The target was 2-iminobutanoate/2-iminopropanoate deaminase from Hyphomicrobiales.

Target sequence: MREVMSHKNGPVKFYSDVVKAKGTFLFLAGQVAQHADGSWAEGFEAQTELALTNLKKTLDLAGATIDDIVKVSVFMSDTRYGDIFNRIYGRVFTENKPVRTRIQCGLLAPECLIEIDVIAVVDSE

Starting nanobody, numbered sequentially along the chain: QVQLQESGGGVVGPGGSLRLACAFSGRTSRIRAMAWFRQTPGEERDFVAAIDMYDDTTSYGDFVEGRFTITRDNAKNTVNLQMNFLKPEDTADYYCAALVLRRPGEYELYWGQGTQVTVSS

All structures and effects reported here were predicted computationally rather than measured.

## Variant 1: Y107F

In the starting nanobody, Y107 in CDR3 formed a hydrogen bond with target D60. Relative to this parent, Y107F was predicted to be a stronger binder. The ring of F107 packed against D60, suggesting that nonpolar contact could replace the hydroxyl's bond. The variant became the parent.

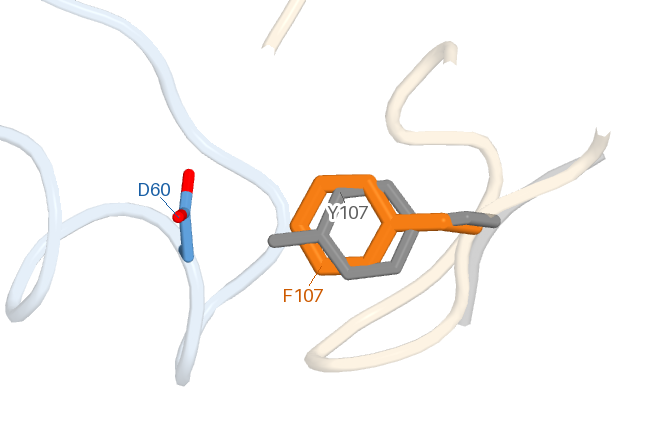
Y107F beside target D60, with the old side chain in gray, the new one in orange and the target in blue. Each close-up shows one of several predicted models, with close polar atoms joined by dashes; some don't hold up in repeat predictions, and the text doesn't count them.

## Variant 2: S29R/Y54G

Binder S29 in CDR1 was hydrogen-bonded to target D67. Y54 in CDR2 lay against target K56, K57 and D60, bonding to D60 and, through the backbone, to T53. With S29R/Y54G, the modelled binding ended up far worse, and no reliable pose emerged. Removing the tyrosine's broad contact with the helix was a plausible cause, although the two mutations were not separated.

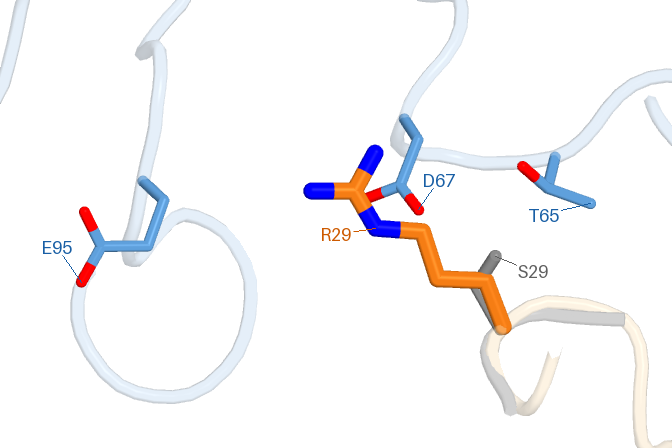
S29R overlaid on the parent's pose, with target T65, D67 and E95.

## Variant 3: R32E/Y54R

Binder R32 in CDR1 formed a salt bridge with target D60 while lying near the like charge of target K57. It was mutated together with Y54, which covered the same helix. The R32E/Y54R variant was dropped, as its predicted binding was far worse. It could not be placed with confidence. Repulsion may have arisen twice, between E32 and target D60 and between R54 and the target's lysines.

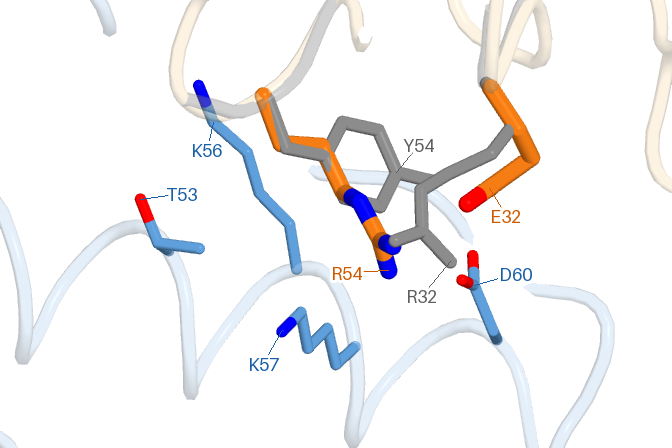
R32E/Y54R overlaid on the parent's pose, with target T53, K56, K57 and D60.

## Variant 4: S29D/F107R

These mutations replaced the serine bonded to target D67 and the phenylalanine resting on target D60. As a variant of the parent, S29D/F107R was computed to be a far weaker binder. Its binding mode was unresolved. An aspartate facing D67 would be expected to repel it, though the loss of the ring at 107 may also have contributed.

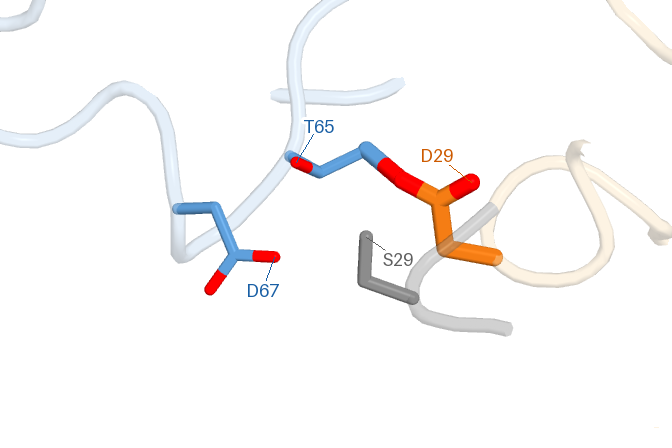
S29D with target T65 and D67.

## Variant 5: T57K/R103G

Binder T57 in CDR2 had no persistent contact with the target, and R103 in CDR3 only grazed target D60 and G63. With T57K/R103G, the nanobody ended up binding better in the prediction. Binder K57 likewise made no lasting contact, G103 remained at the margin, and binder P104 lost its packing against target G63. The contacts did not explain the gain, though glycine may have eased the loop's conformation. Both mutations were carried forward.

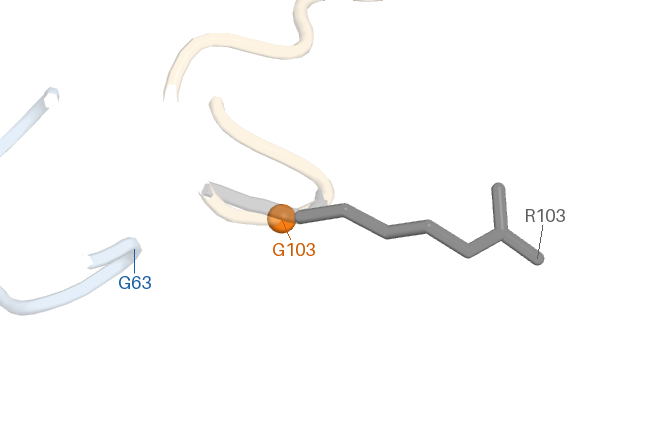
R103G with target G63.

## Variant 6: L101I

Binder L101 in CDR3 packed against target D60 and G63, where the helix gives way to a loop. The L101I variant was rejected for far worse predicted binding. No dependable pose was found. Isoleucine matches leucine in size and hydrophobicity but branches closer to the backbone, so the site appeared to be sensitive to shape.

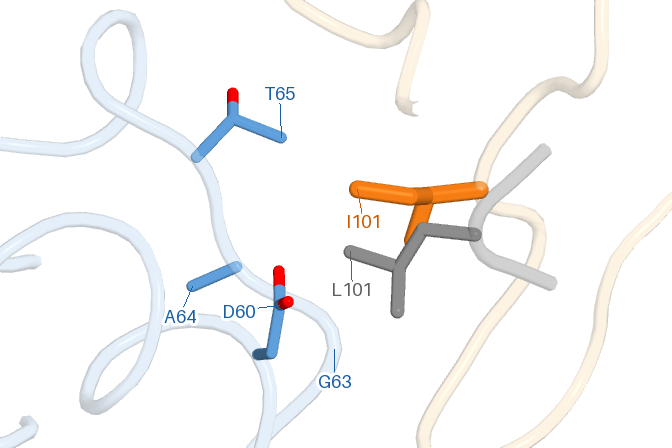
L101I with target D60, G63, A64 and T65.

## Variant 7: G103R/F107Y

Two starting residues were restored, replacing the peripheral G103 and the F107 that packed on target D60. Compared with the parent, G103R/F107Y was predicted to be a weaker binder. Y107 regained its hydrogen bond to D60, R103 brushed target G63, and binder P104 again packed against G63. The recovered contacts thus brought no net benefit. Because binder K57 was still present, the result suggested that the earlier gains owed something to G103, F107 or both.

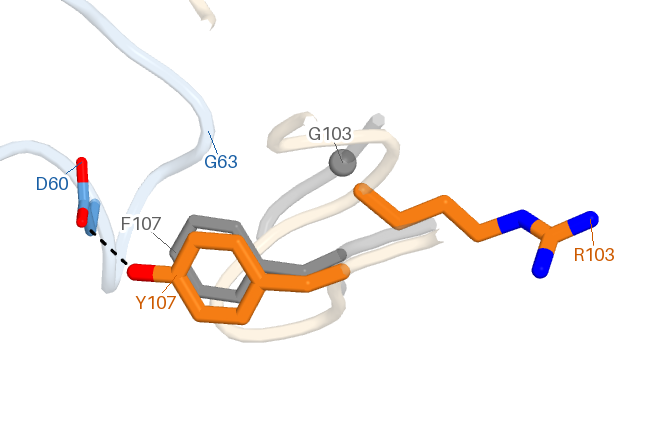
G103R/F107Y with target D60 and G63.

## Variant 8: G105T

Binder G105 in CDR3 formed a backbone-to-backbone hydrogen bond with target D60. After G105T, the computed binding ended up far worse, with no trustworthy placement on the target. Such a close approach of two main chains probably left little room for a branched side chain, or required a backbone geometry that favors glycine.

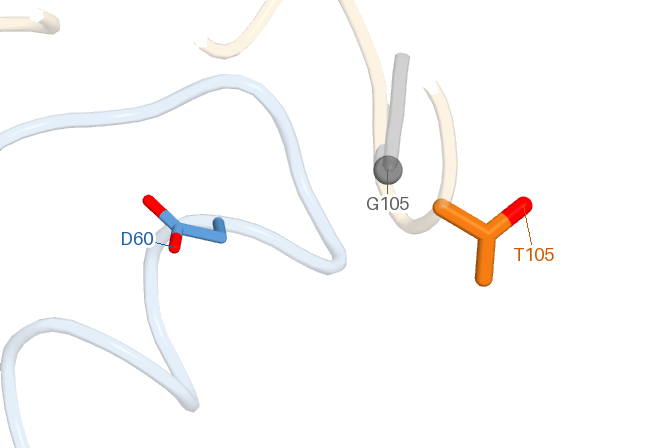
G105T overlaid on the parent's pose, with target D60.

## Variant 9: L101V

The binder leucine lying against target D60 and G63 was shortened to valine. The L101V variant was discarded, since it was predicted to bind far worse. Its pose was uncertain. Valine shares the early branching of isoleucine and has less reach, which reinforced the inference that hydrophobicity alone was insufficient here.

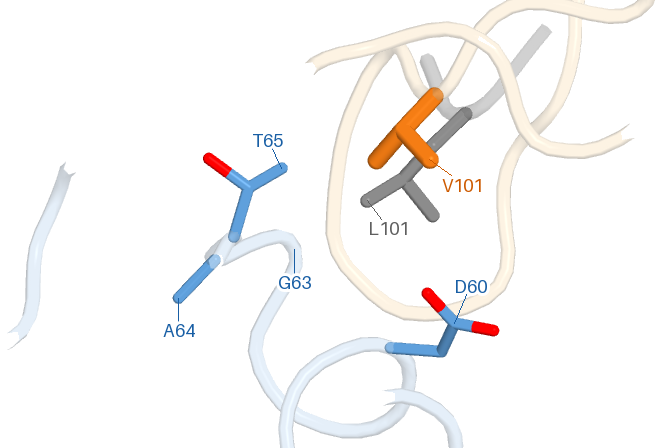
L101V with target D60, G63, A64 and T65.

## Variant 10: G103Q

Binder G103, which made only glancing contact with target D60 and G63, was changed to glutamine. Against the parent, G103Q was modelled as a weaker binder. Q103 skimmed G63 alone, and binder P104 regained its packing on that residue. This single mutation showed a preference for glycine over an uncharged polar side chain, perhaps because glycine let CDR3 settle more favorably.

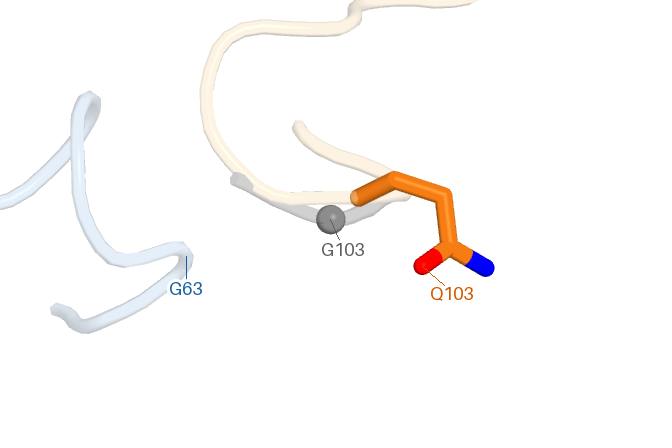
G103Q with target G63.

## Variant 11: S29L/E106K

Binder S29 was hydrogen-bonded to target D67, whereas E106 in CDR3 had no stable contact. With S29L/E106K, predicted binding ended up better. L29 packed against target T65 and D67, while K106 remained without a steady partner. The leucine may have covered more surface, and the charge reversal may have suited the acidic D60 nearby, but neither effect was isolated. This variant became the parent.

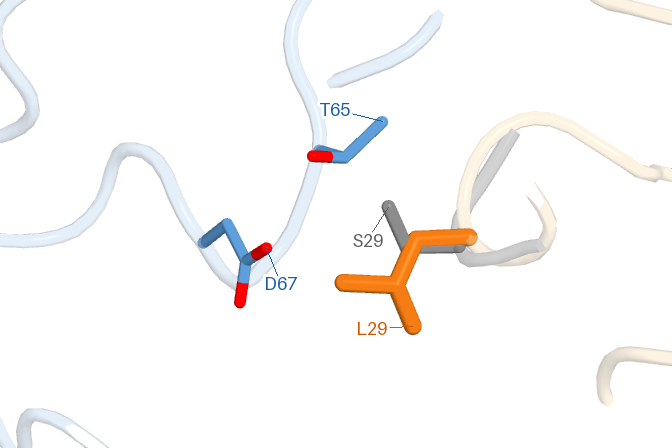
S29L with target T65 and D67.

## Variant 12: F107Y

The hydroxyl was restored to binder F107, which packed against target D60, this time as a single mutation. The F107Y variant showed neither gain nor loss in predicted binding, and the parent was retained. Y107 both packed against D60 and bonded to it, and binder R30 gained contact with target T65. The earlier advantage of phenylalanine therefore seemed to depend on the surrounding sequence, possibly because tyrosine could now preserve the ring's packing.

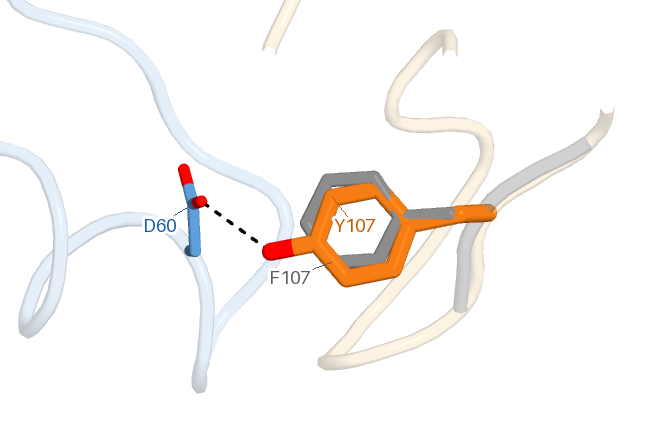
F107Y with target D60.

## Variant 13: G103D

Aspartate was introduced at binder G103, on the fringe of target D60 and G63. As a variant of the parent, G103D was a weaker binder in the prediction. D103 kept only a marginal contact with G63. Repulsion from D60 was conceivable, but glutamine and the arginine-containing variant had also fared worse, making the loss of glycine's flexibility or compactness a more consistent explanation.

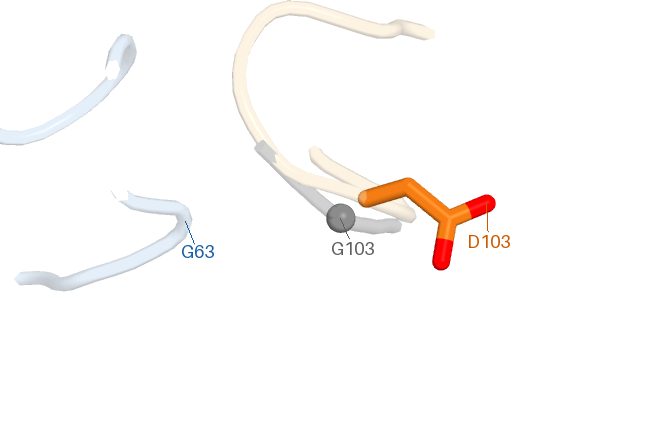
G103D with target G63.

## Variant 14: R30S/Y54F

Binder R30 in CDR1 donated a hydrogen bond to the backbone of target G63, and Y54 bonded to D60 while packing along the target helix. With R30S/Y54F, the modelled binding ended up far worse, and no convincing pose was obtained. Serine probably could not reach G63, and phenylalanine kept the ring but lacked the hydroxyl. Either loss could have been responsible.

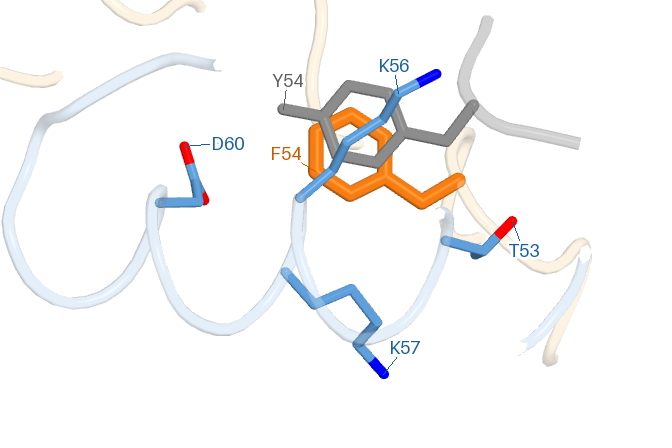
Y54F with target T53, K56, K57 and D60.

## Variant 15: L101N

Binder L101, packed against target D60 and G63, was replaced by a polar residue of similar shape. The L101N variant was set aside because its computed binding was far worse. N101 still packed against G63 and formed a hydrogen bond with D60, but the backbone bond between binder G105 and D60 disappeared. The new polar contact apparently could not compensate for losing both this bond and leucine's nonpolar packing.

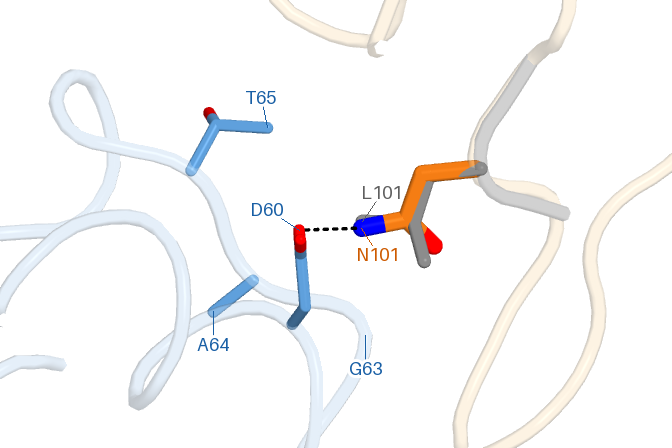
L101N with target D60, G63, A64 and T65.

## Variant 16: L101Y

The same leucine, lying on target D60 and G63, was next enlarged to tyrosine. Relative to the parent, L101Y was predicted to be a far weaker binder. No reliable arrangement of the complex emerged. The ring was probably too bulky for a position so close to the target backbone.

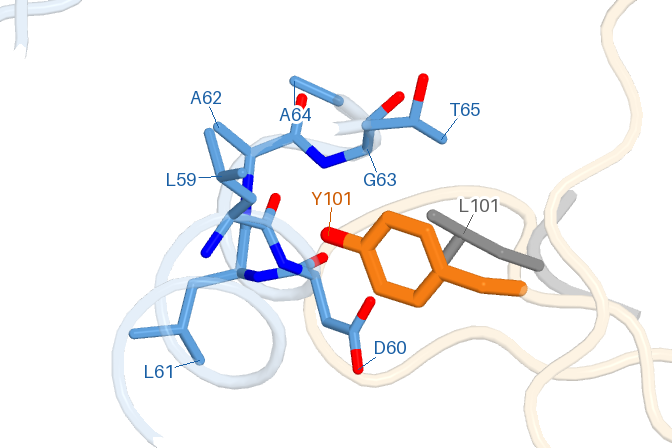
L101Y overlaid on the parent's pose, with target residues L59 through T65.

## Variant 17: Y54W/G103R

Binder Y54 contacted target T53, K56, K57 and D60, while G103 lay at the edge of the interface. With Y54W/G103R, binding ended up far worse in the prediction, and the pose was undetermined. R103 had been compatible with a defined pose in earlier designs, so tryptophan was the likelier cause. Its larger ring may have fitted the helix poorly, and it could not reproduce the hydroxyl's geometry.

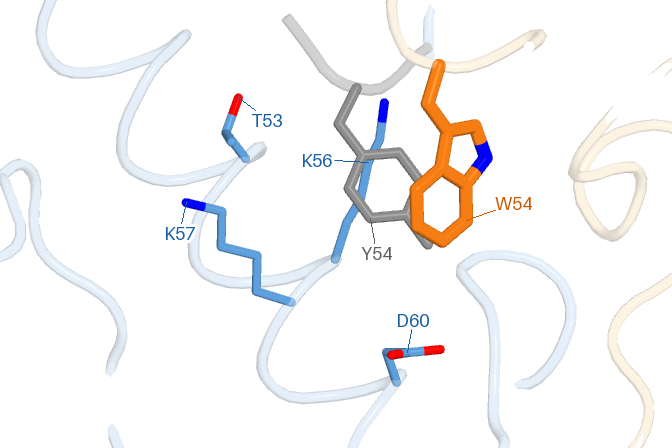
Y54W with target T53, K56, K57 and D60.

## Variant 18: L101H/F107Q

Binder L101 and F107 both packed against target D60, with L101 also touching G63. The L101H/F107Q variant was rejected on its far worse predicted binding. It could not be positioned with confidence. Two nonpolar contacts had been exchanged for polar side chains, and the sensitivity of position 101 may alone have explained the loss.

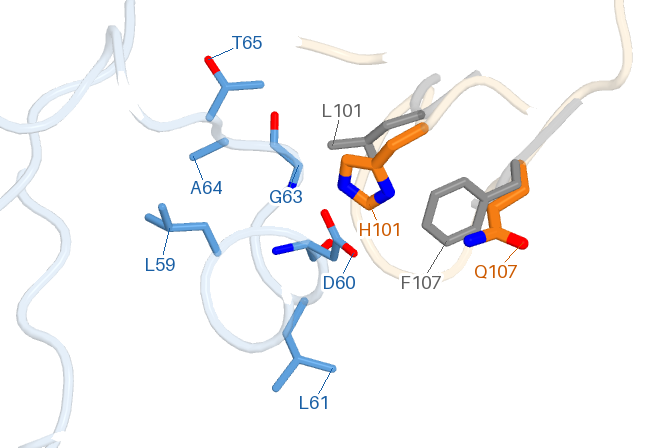
L101H/F107Q overlaid on the parent's pose, with target L59, D60, L61, G63, A64 and T65.

## The final design and the target's preferences

The best design was variant 11, which carried S29L/T57K/R103G/E106K/Y107F. It was predicted to bind far better than the starting nanobody, although its modelled interface was only moderately certain.

Final sequence: QVQLQESGGGVVGPGGSLRLACAFSGRTLRIRAMAWFRQTPGEERDFVAAIDMYDDKTSYGDFVEGRFTITRDNAKNTVNLQMNFLKPEDTADYYCAALVLRGPGKFELYWGQGTQVTVSS

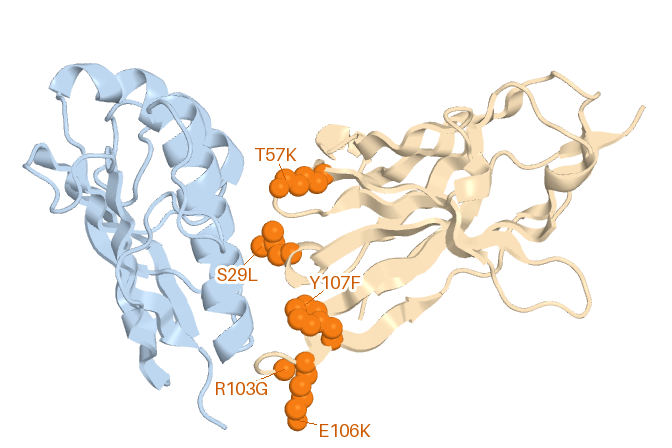
The final complex, with the target in pale blue, the binder in pale orange and the side chains that differ from the start as orange spheres.

The predictions favored a binder that surrounded target D60 and followed the adjoining loop. D60 received a salt bridge from binder R32, hydrogen bonds from Y54 and the G105 backbone, and packing from Y54, L101 and F107. Along the loop, binder P104 rested on target A62, R30 bonded to the G63 backbone, and L29 covered T65 and D67.

The clearest predicted requirements were leucine at binder position 101, where changes in branching, size or polarity were all costly, and glycine at 105, where threonine was not tolerated. Glycine was also preferred at 103. Tyrosine at 54 and arginine at 30 and 32 appeared worth preserving, although they were only ever changed in pairs of mutations. Position 107 accepted either phenylalanine or tyrosine in the final background, while leucine at 29 and lysine at 57 and 106 accompanied gains without being tested alone. The predictions argued against crowding the target backbone around D60 and G63 or trading nonpolar packing there for an extra hydrogen bond and, more tentatively, against placing acidic side chains opposite D60 or D67.